# Substitutions in an antibody against a phage head-tail connector protein

The target is a phage gp6-like head-tail connector protein from Bacillales: MSSLENVKLILDLFNCNETEEQLINLYLSRAANFVKNYCQIIDIPENLTSVIEDIAVIKYQLRGVEGIKSEGKGSLSESYIDSLPLDIIQQLDAHKDDRMVDIV

The starting binder is an antibody Fv: VH: QITLKESGPTLVKPTQTLTLTCTFSGFSFSTGPVRISWIRQPPGKALEWLASISWNDRKVNNPSLKSRLTVTKDTSKNQVVLTMTNMDPVDTATYYCARSGLTASRPSSFDIWGQGTLVTVSS VL: DIQMTQSPSSLSTSVGDRVTITCRASQDIYKYLAWYQQKPGKAPKLLIYAADRLESGVASRFSGSGSGTDFTFTISSLQPEDVATYFCQQRGTGSWTFGQGTKLEIK

A model of the two together, with the target as the first chain:
């Protein structure tokens, strides 16, 4: 099942038009890039696919409400995290901790 | 603890409008994506989904009943209200409200249910 | 509209036996299927979601499998407290559909 179809299912967007699908794909792409940078990885492991989808759902639902005040490269990552629930951040941190154990 | 409870009349006459309220605690529409759905079960029969409302006010109605159903929410009171017009004896059922999470790992299953309320439609 | 055909409609078996219940969807629903337990006068209780994922707090003797159109629910070793009616449920395009149920009894 594609991440687009999963996000559409979560948001009850079964009848959305092509423009809405393109927007969801944009949020999925942004979430994937954020997770890659946060976890310092190139390939998304399967256990993070649902985290990316959940992030995309959260960001899609927050569009245009309280916009991110800072869009700079460095501040984009900080602003992006502000709207994410703690349990999302903990899942990402757990993945980073597993990689730190491998470094030793 | 997460709970949902249905309230409203238990006896309705044919052609009247039924109004049911789902009051929930232990979570809120303001704390994250969640959906509340209304589901009914006629005595001895299968469950039938009626309508859903999400935290962002998206609404979906069962197409077989769409003109009869209205669902609204009051986020500050943790309430969802179902209105069903033109009641008929075939609408006699136990009415449940139920929660579904809006996460990719749990797409659209109903993890928490109210105890249900029996609504009898009789002339 | 997606129809769910659940079988058997009833089943009587012994404590300790393996129980198998099936659901067939009229269309491909991938893994968007859940299993519920319902005791008389009570609301359904979610046991399995996403076809094969065990809900938190549910005993490990319950399991699910399948994808597409054919799905199976299993109780590995029947216990006295498992006497109930079991339903499958799917999410189609904009709607939810439930199976008619399987009434499970102990001989």
């Amino acid at each position: 099942m594609s991440s687009l179809e999963n996000v559409k299912l979560i948001l009850d967007l079964f009848n959305c038009n092509e423009t809405e699908e393109q927007l969801i794909n944009l949020y999925l792409s942004r979430a994937a890039n954020f997770v890659k940078n946060y976890c310092q990885i190139i390939d998304i492991p399967e256990n993070l696919t649902s985290v990316i989808e959940d992030i995309a759902v959260i960001k899609y639902q927050l569009r245009g409400v309280e916009g991110i005040k800072s869009e700079g490269k460095g501040s984009l990552s900080e602003s992006y995290i502000d709207s994410l629930p703690l349990d999302i951040i903990q899942q990402l941190d757990a993945h980073k901790d597993d990689r730190m154990v491998d470094i030793v | 603890q997460i709970t949902l409870k249905e309230s409203g009349p238990t006896l309705v006459k044919p052609t009247q409008t039924l109004t049911l309220t789902c009051t929930f605690s232990g979570f809120s529409f303001s704390t994250g994506p969640v959906r509340i759905s209304w589901i009914r079960q006629p005595p001895g029969k299968a469950l039938e989904w009626l309508a859903s409302i999400s935290w962002n006010d998206r609404k979906v109605n069962n197409p077989s009943l769409k003109s009869r159903l209205t669902v609204t929410k009051d986020t500050s009171k943790n309430q969802v209200v179902l209105t069903m017009t033109n009641m008929d004896p075939v609408d006699t059922a136990t009415y449940y409200c139920a929660r579904s999470g809006l996460t990719a790992s749990r797409p659209s299953s109903f993890d928490i249910w109210g105890q249900g309320t029996l609504v009898t439609v009789s002339s | 509209d997606i129809q769910m055909t659940q079988s058997p409609s009833s089943l009587s078996t012994s404590v300790g036996d393996r129980v198998t219940i099936t659901c067939r969807a009229s269309q491909d629903i991938y893994k968007y299927l859940a299993w519920y337990q319902q005791k008389p006068g009570k609301a359904p209780k979610l046991l399995i979601y996403a076809a094969d994922r065990l809900e938190s707090g549910v005993a490990s003797r319950f399991s699910g499998s399948g994808s597409g159109t054919d799905f199976t629910f299993t109780i590995s070793s029947l216990q006295p407290e498992d006497v109930a009616t079991y339903f499958c449920q799917q999410r189609g395009t904009g709607s939810w559909t439930f199976g008619q149920g399987t009434k499970l009894e102990i001989k």

The site combines helical target residues (Asn6, Leu9, Ile10, Leu11, Ser50, Glu53, Asp54, Val57, Tyr60 and Gln61) with loop residues (Met1, Asp12, Leu13, Phe14 and Arg63). Binder residues are marked HC for the heavy chain or LC for the light chain, and unmarked residues belong to the target. Numbering is sequential along each chain.

Every structure and binding outcome here is a computed prediction, with no experimental measurement behind it. Each mutant is built on the running best and compared with it. At first that is the starting binder, which the model cannot place on the target with confidence.

Mutant 1. HC Pro107→Asn changes CDR-H3, where the proline's contacts are unknown for lack of a reliable starting pose. If this substitution is made, binding is likely to be better, and the mutant becomes the running best. The asparagine rests against the target's Ile10. Replacing proline frees the backbone and restores its amide hydrogen, which may let the loop settle with a compact, neutral side chain at the interface.

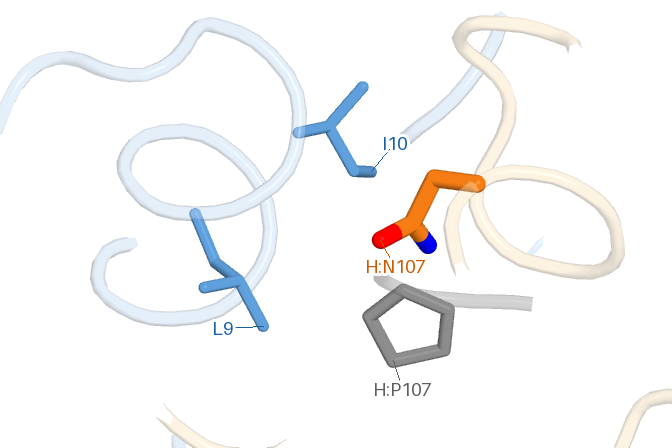
HC Pro107→Asn beside target Leu9 and Ile10, with the old side chain in gray, the new one in orange and target residues in blue. Dashes in these pictures mark polar contacts in a single prediction; the description keeps to bonds found in a majority of the models.

Mutant 2. LC Gly92→Ala/Gly94→Ala adds two methyl groups to CDR-L3. The first glycine grazes target Met1 and Leu9, and the second grazes Leu9 and Phe14. The model estimates that the pair boosts binding, so both alanines are carried forward. LC Ala92 keeps the same faint contacts, while LC Ala94 now packs against Phe14. That nonpolar contact is a plausible reason, as is a stiffer loop, but neither substitution is tested alone.

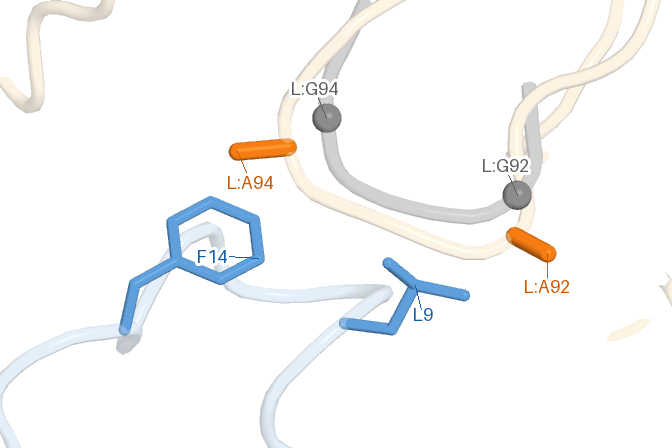
LC Gly92→Ala/Gly94→Ala with target Leu9 and Phe14.

Mutant 3. LC Arg91→Asp reverses a charge in CDR-L3. The arginine forms a salt bridge with target Asp12, lies against Leu9 and hydrogen-bonds to that leucine's backbone. Against the running best, this mutant loses heavily on predicted affinity and is dropped. No reliable pose emerges. A short, negative side chain probably gives up the arginine's bonds and repels Asp12 as well.

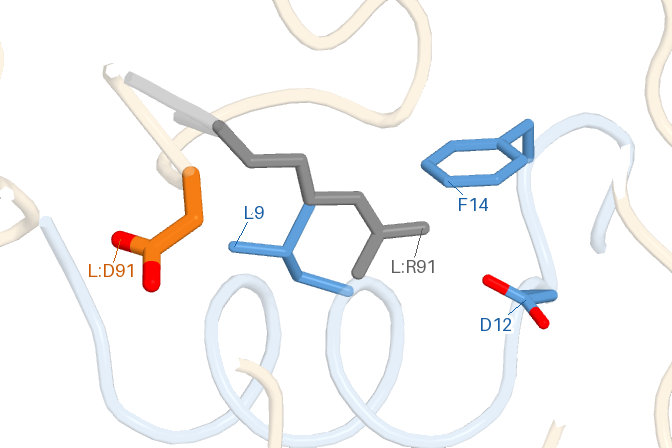
LC Arg91→Asp laid onto the earlier design's pose, with target Leu9, Asp12 and Phe14.

Mutant 4. HC Arg58→Tyr replaces a CDR-H2 residue that lies along target Asp12 and Leu13. Relative to the running best, it makes a much poorer predicted binder, so the arginine stays. The model cannot settle on a placement for the mutant. A flexible, positive side chain may suit the neighborhood of Asp12 better than a rigid, neutral ring.

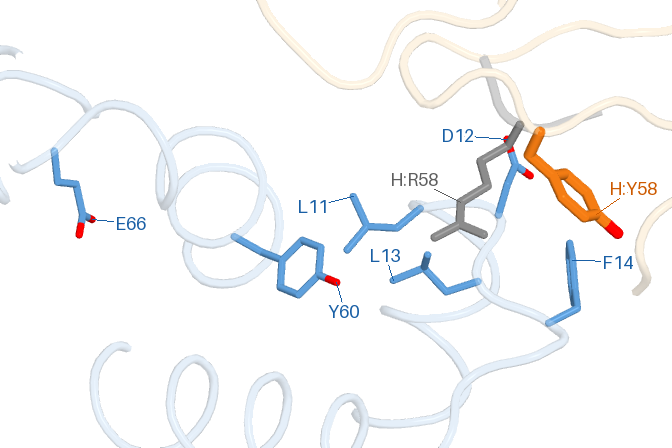
HC Arg58→Tyr with target residues including Asp12, Leu13 and Tyr60.

Mutant 5. HC Asn107→Asp turns the amide resting on target Ile10 into a carboxylate. In the model, the mutant behaves as a severely compromised binder and is set aside. Its pose is uncertain, but the two side chains have nearly the same shape, which points to chemistry. Burying a negative charge beside a hydrophobic isoleucine is likely to be costly.

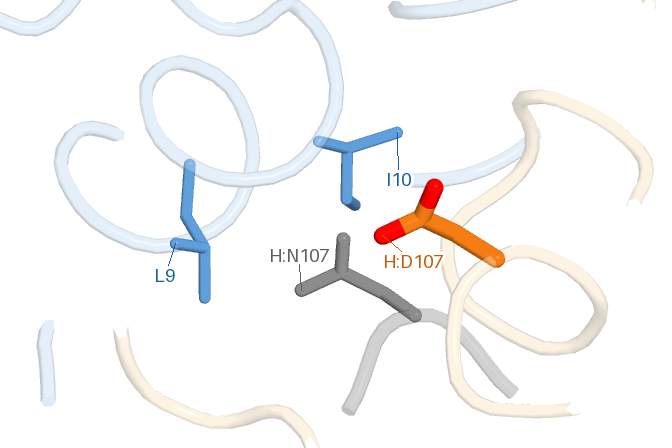
HC Asn107→Asp with target Leu9 and Ile10.

Mutant 6. HC Arg35→Gly/Trp55→Asn shrinks two large side chains. The CDR-H1 arginine makes a salt bridge to target Asp12 and a hydrogen bond to the Ile10 backbone, while the CDR-H2 tryptophan leans on Gln61. With this pair, the binder is expected to bind far less tightly, and neither is kept. There is no dependable pose. Lost polar bonds and lost aromatic surface could both contribute.

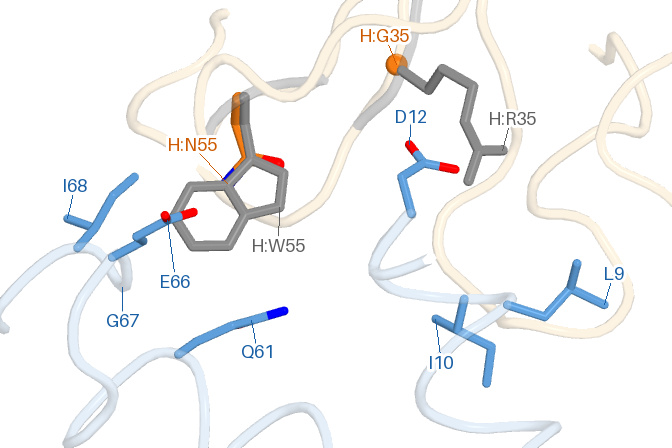
HC Arg35→Gly/Trp55→Asn laid onto the earlier design's pose, with target residues including Ile10, Asp12 and Gln61.

Mutant 7. HC Pro33→Thr alters a CDR-H1 residue that sits against target Gln61. If this substitution is made, binding is likely to be comparable, and the running best keeps its proline. Threonine touches Gln61 too, suggesting that this contact does not depend on the proline ring.

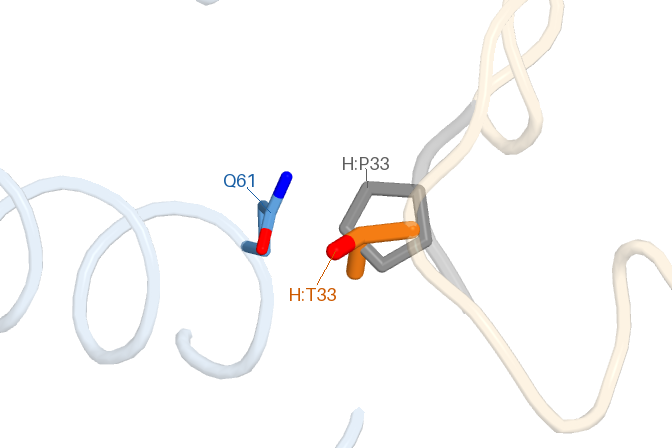
HC Pro33→Thr with target Gln61.

Mutant 8. HC Thr103→Ala/LC Tyr30→Met changes both chains. The CDR-H3 threonine only brushes target Ile10 and Asp54, while the CDR-L1 tyrosine packs against Met1. The model estimates that the pair sharply diminishes binding, and it is discarded. Without a trustworthy pose, the cause stays open: the ring against Met1 may matter, the threonine may help shape its loop, or both.

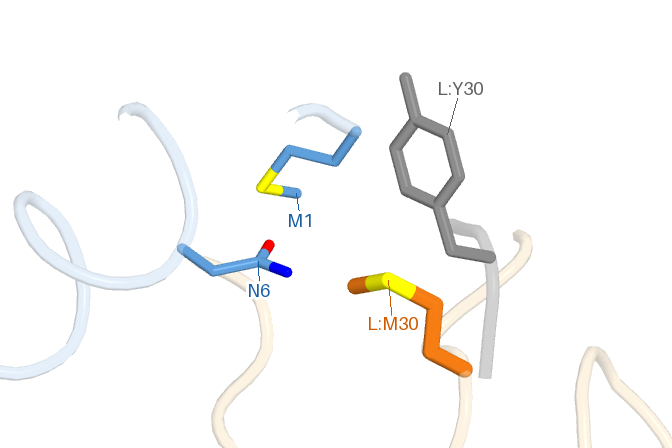
LC Tyr30→Met with target Met1 and Asn6.

Mutant 9. HC Thr103→Leu changes only that threonine, with its light touch on target Ile10 and Asp54. Against the running best, the mutant loses by a wide margin on predicted affinity and is not kept. Leucine actually makes fuller contact, packing against Asp54 and Ile58, so the contacts alone do not explain the loss. Perhaps it shields the charged Asp54 from water without offering a hydrogen bond in return.

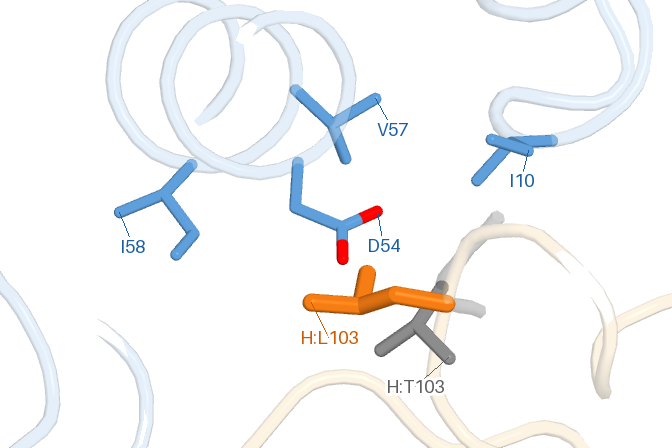
HC Thr103→Leu with target Ile10, Asp54, Val57 and Ile58.

Mutant 10. HC Thr103→Arg/LC Ala92→Asp puts charges at two positions with only glancing contacts, the threonine near target Ile10 and Asp54 and the alanine near Met1 and Leu9. Relative to the running best, the pair makes a far poorer predicted binder and is dropped. The mutant cannot be placed reliably. Arginine may be too bulky, or aspartate may be ill suited to its nonpolar neighbors.

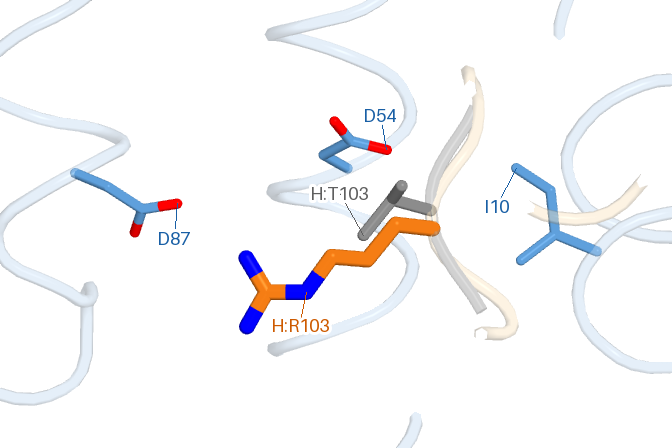
HC Thr103→Arg laid onto the earlier design's pose, with target Ile10, Asp54 and Asp87.

Mutant 11. HC Arg35→Lys keeps the positive charge of the residue that pairs with target Asp12 and hydrogen-bonds to the Ile10 backbone. The modelled mutant behaves as a badly compromised binder, so arginine remains. Lysine packs against Asp12 and keeps the salt bridge, but the backbone hydrogen bond disappears, and HC Ala104 loses its contact with Ser50. Charge alone seems insufficient, probably because arginine's broad guanidinium group can engage both partners at once.

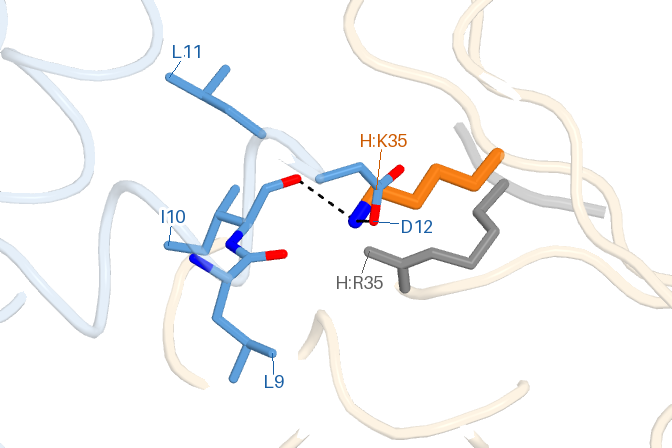
HC Arg35→Lys with target Leu9, Ile10, Leu11 and Asp12.

Mutant 12. HC Asn107→Leu places a hydrophobic side chain where asparagine meets target Ile10. With this substitution, the binder is expected to bind much less tightly, and asparagine is retained. Leucine might seem a natural partner for isoleucine, yet it makes no consistent contact with the target. Asparagine's smaller size or polar amide may support a loop shape that leucine cannot.

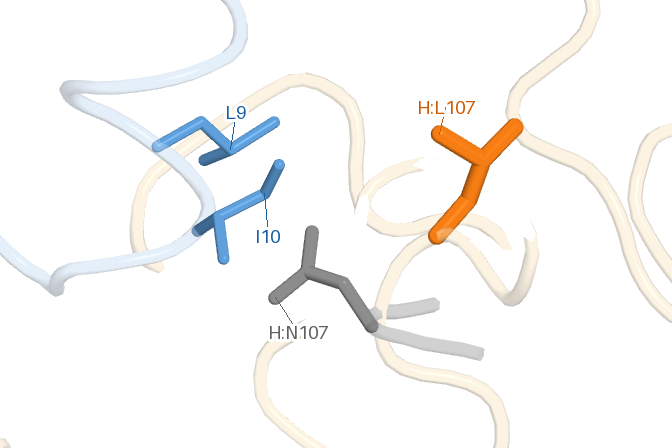
HC Asn107→Leu with target Leu9 and Ile10.

Mutant 13. HC Asn107→Gly/LC Tyr32→Arg removes the side chain on target Ile10 and replaces a CDR-L1 tyrosine that covers Met1 and Leu9 and hydrogen-bonds to Asn6. If both are made, binding is likely to be far poorer, so neither goes forward. Glycine has no lasting target contact. Arginine keeps the Asn6 bond but loses the packing, while LC Tyr30 gains a hydrogen bond to the Met1 backbone. Lost nonpolar contact at either position could outweigh that gain.

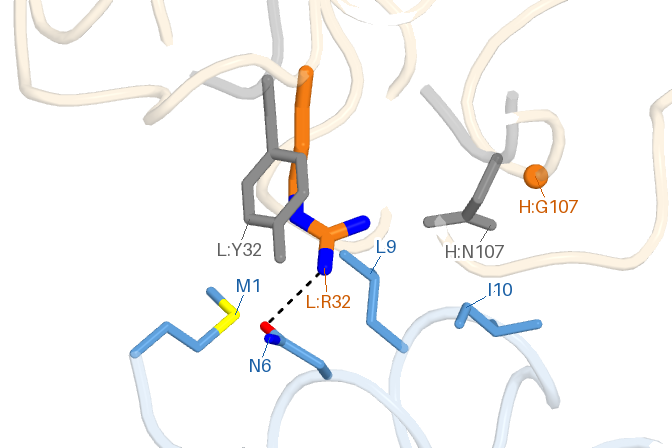
HC Asn107→Gly/LC Tyr32→Arg with target Met1, Asn6, Leu9 and Ile10.

Mutant 14. HC Arg58→Asn/Asn107→Gly changes the arginine lying along target Asp12 and Leu13, together with the asparagine on Ile10. The model estimates that the pair greatly diminishes binding, and the running best stands. HC Asn58 touches Asp12 and hydrogen-bonds to the Leu11 and Asp12 backbones, and HC Thr103 settles against Asp54. However, HC Asn58 misses Leu13, HC Gly107 only skims Ile10, and HC Ala104 loses Ser50. The new hydrogen bonds apparently do not make up for what the pair gives away.

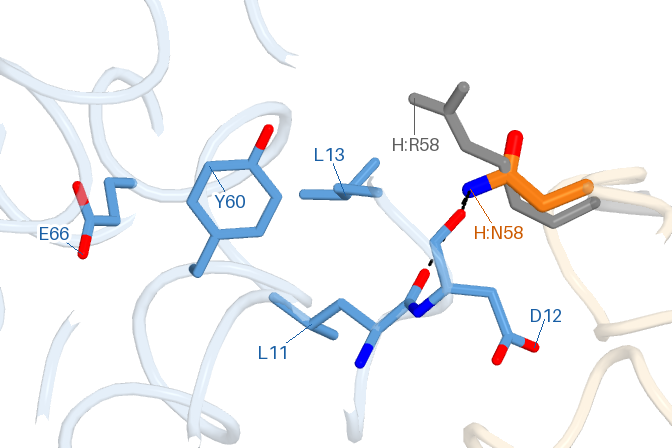
HC Arg58→Asn with target residues including Leu11, Asp12 and Leu13.

Mutant 15. HC Phe29→His/Ala104→Thr changes a CDR-H1 phenylalanine with no regular target contact and a CDR-H3 alanine that touches target Ser50 and hydrogen-bonds to Asp54 through its own backbone. Against the running best, the mutant wins on predicted affinity, and both substitutions are kept. Threonine preserves the alanine's contacts, adds packing against Ile10 and Asp54, and gives Asp54 a side-chain hydrogen bond. HC Trp55 also gains contact with Leu11, while the histidine stays off the target. Threonine's methyl and hydroxyl plausibly suit this mixed nonpolar and acidic patch, though an indirect contribution from histidine cannot be excluded.

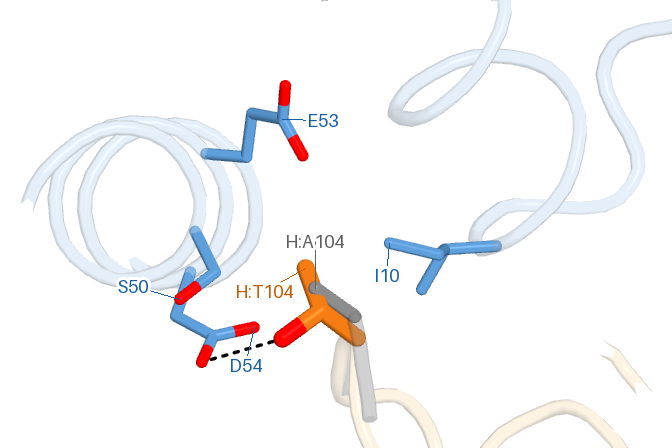
HC Ala104→Thr with target Ile10, Ser50, Glu53 and Asp54.

Mutant 16. HC Trp55→Asn/Thr103→Phe removes one aromatic side chain and introduces another. The tryptophan now spans target Leu11, Tyr60 and Gln61, and the threonine still brushes Ile10 and Asp54. Relative to the running best, the pair makes a much poorer predicted binder and is discarded. Asparagine offers only a hydrogen bond to Gln61, and phenylalanine presses against Asp54 and Ile58. HC Ser54 also loses its hydrogen bond to Asp12, and HC Thr104 its contact with Ile10. Either substitution may disturb the fit of the surrounding loops.

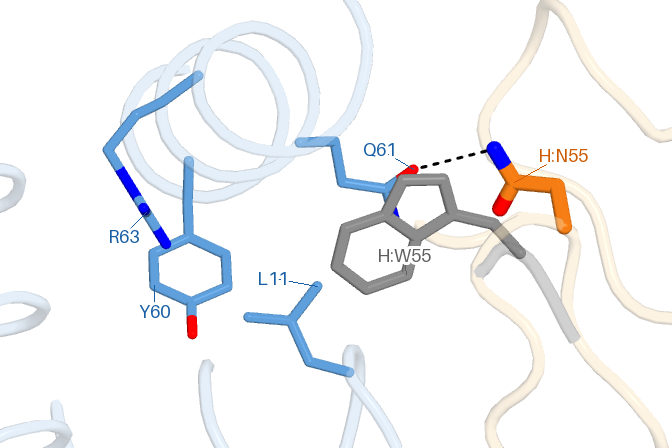
HC Trp55→Asn with target Leu11, Tyr60, Gln61 and Arg63.

Mutant 17. HC Arg58→Trp/Thr104→Arg replaces the arginine now resting on target Leu13 and the threonine that sits among Ile10, Ser50 and Asp54, hydrogen-bonded to the aspartate. In the model, the mutant behaves as a severely compromised binder and is not adopted. No convincing pose is found. Arginine may overfill the threonine's space despite the nearby acid, and tryptophan may fit poorly beside Leu13.

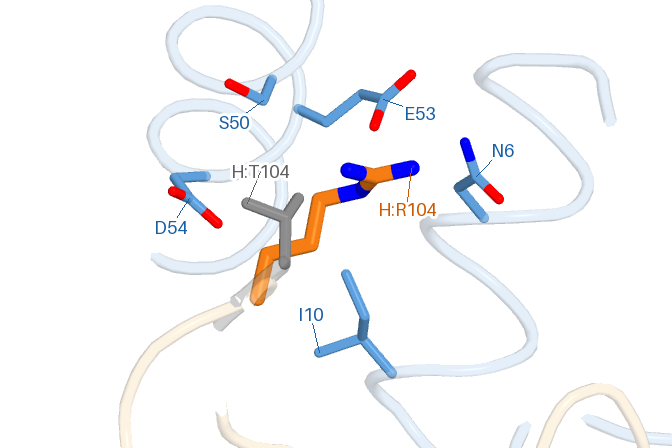
HC Thr104→Arg laid onto the earlier design's pose, with target residues including Ile10, Ser50 and Asp54.

The best design overall is mutant 15, carrying HC Phe29→His/Ala104→Thr/Pro107→Asn and LC Gly92→Ala/Gly94→Ala. It is predicted to bind far better than the start, with moderate confidence in the modelled interface.

Its sequence is: VH: QITLKESGPTLVKPTQTLTLTCTFSGFSHSTGPVRISWIRQPPGKALEWLASISWNDRKVNNPSLKSRLTVTKDTSKNQVVLTMTNMDPVDTATYYCARSGLTTSRNSSFDIWGQGTLVTVSS VL: DIQMTQSPSSLSTSVGDRVTITCRASQDIYKYLAWYQQKPGKAPKLLIYAADRLESGVASRFSGSGSGTDFTFTISSLQPEDVATYFCQQRATASWTFGQGTKLEIK

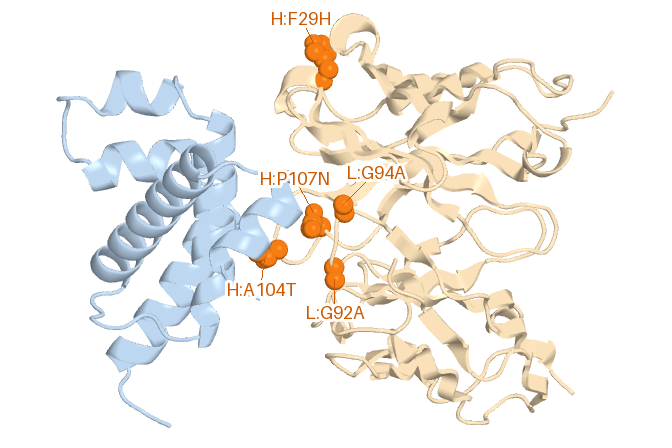
The whole final complex, with the target in pale blue, the binder in pale orange and side chains that differ from the start as orange spheres.

The predictions favor a binder that surrounds the target's Leu9 to Phe14 stretch. HC Arg35 and LC Arg91 each combine a salt bridge to Asp12 with a hydrogen bond to the nearby target backbone, and HC Ser54 also bonds to Asp12. Around this polar center, aromatic side chains supply packing: LC Tyr30 on Met1, LC Tyr32 on Met1 and Leu9, and HC Trp55 on Leu11, Tyr60 and Gln61. HC Arg58 covers Leu13, while HC Val60 and LC Ala94 meet Phe14. Near Ile10, alongside HC Leu102, the model favors compact, neutral, polar residues: asparagine at HC 107 and threonine at HC 103 and HC 104, the last hydrogen-bonded to Asp54.

The clearest things to avoid, each predicted to be costly by itself, are lysine at HC 35, aspartate at LC 91, tyrosine at HC 58, leucine at HC 103, and proline, aspartate or leucine at HC 107. The case for the aromatics, the two LC alanines and HC Thr104 is less direct, since it rests on paired substitutions. For this target, the predictions favor side chains that match both the shape and the bonding needs of their spot, and keeping a charge or adding a contact is not enough.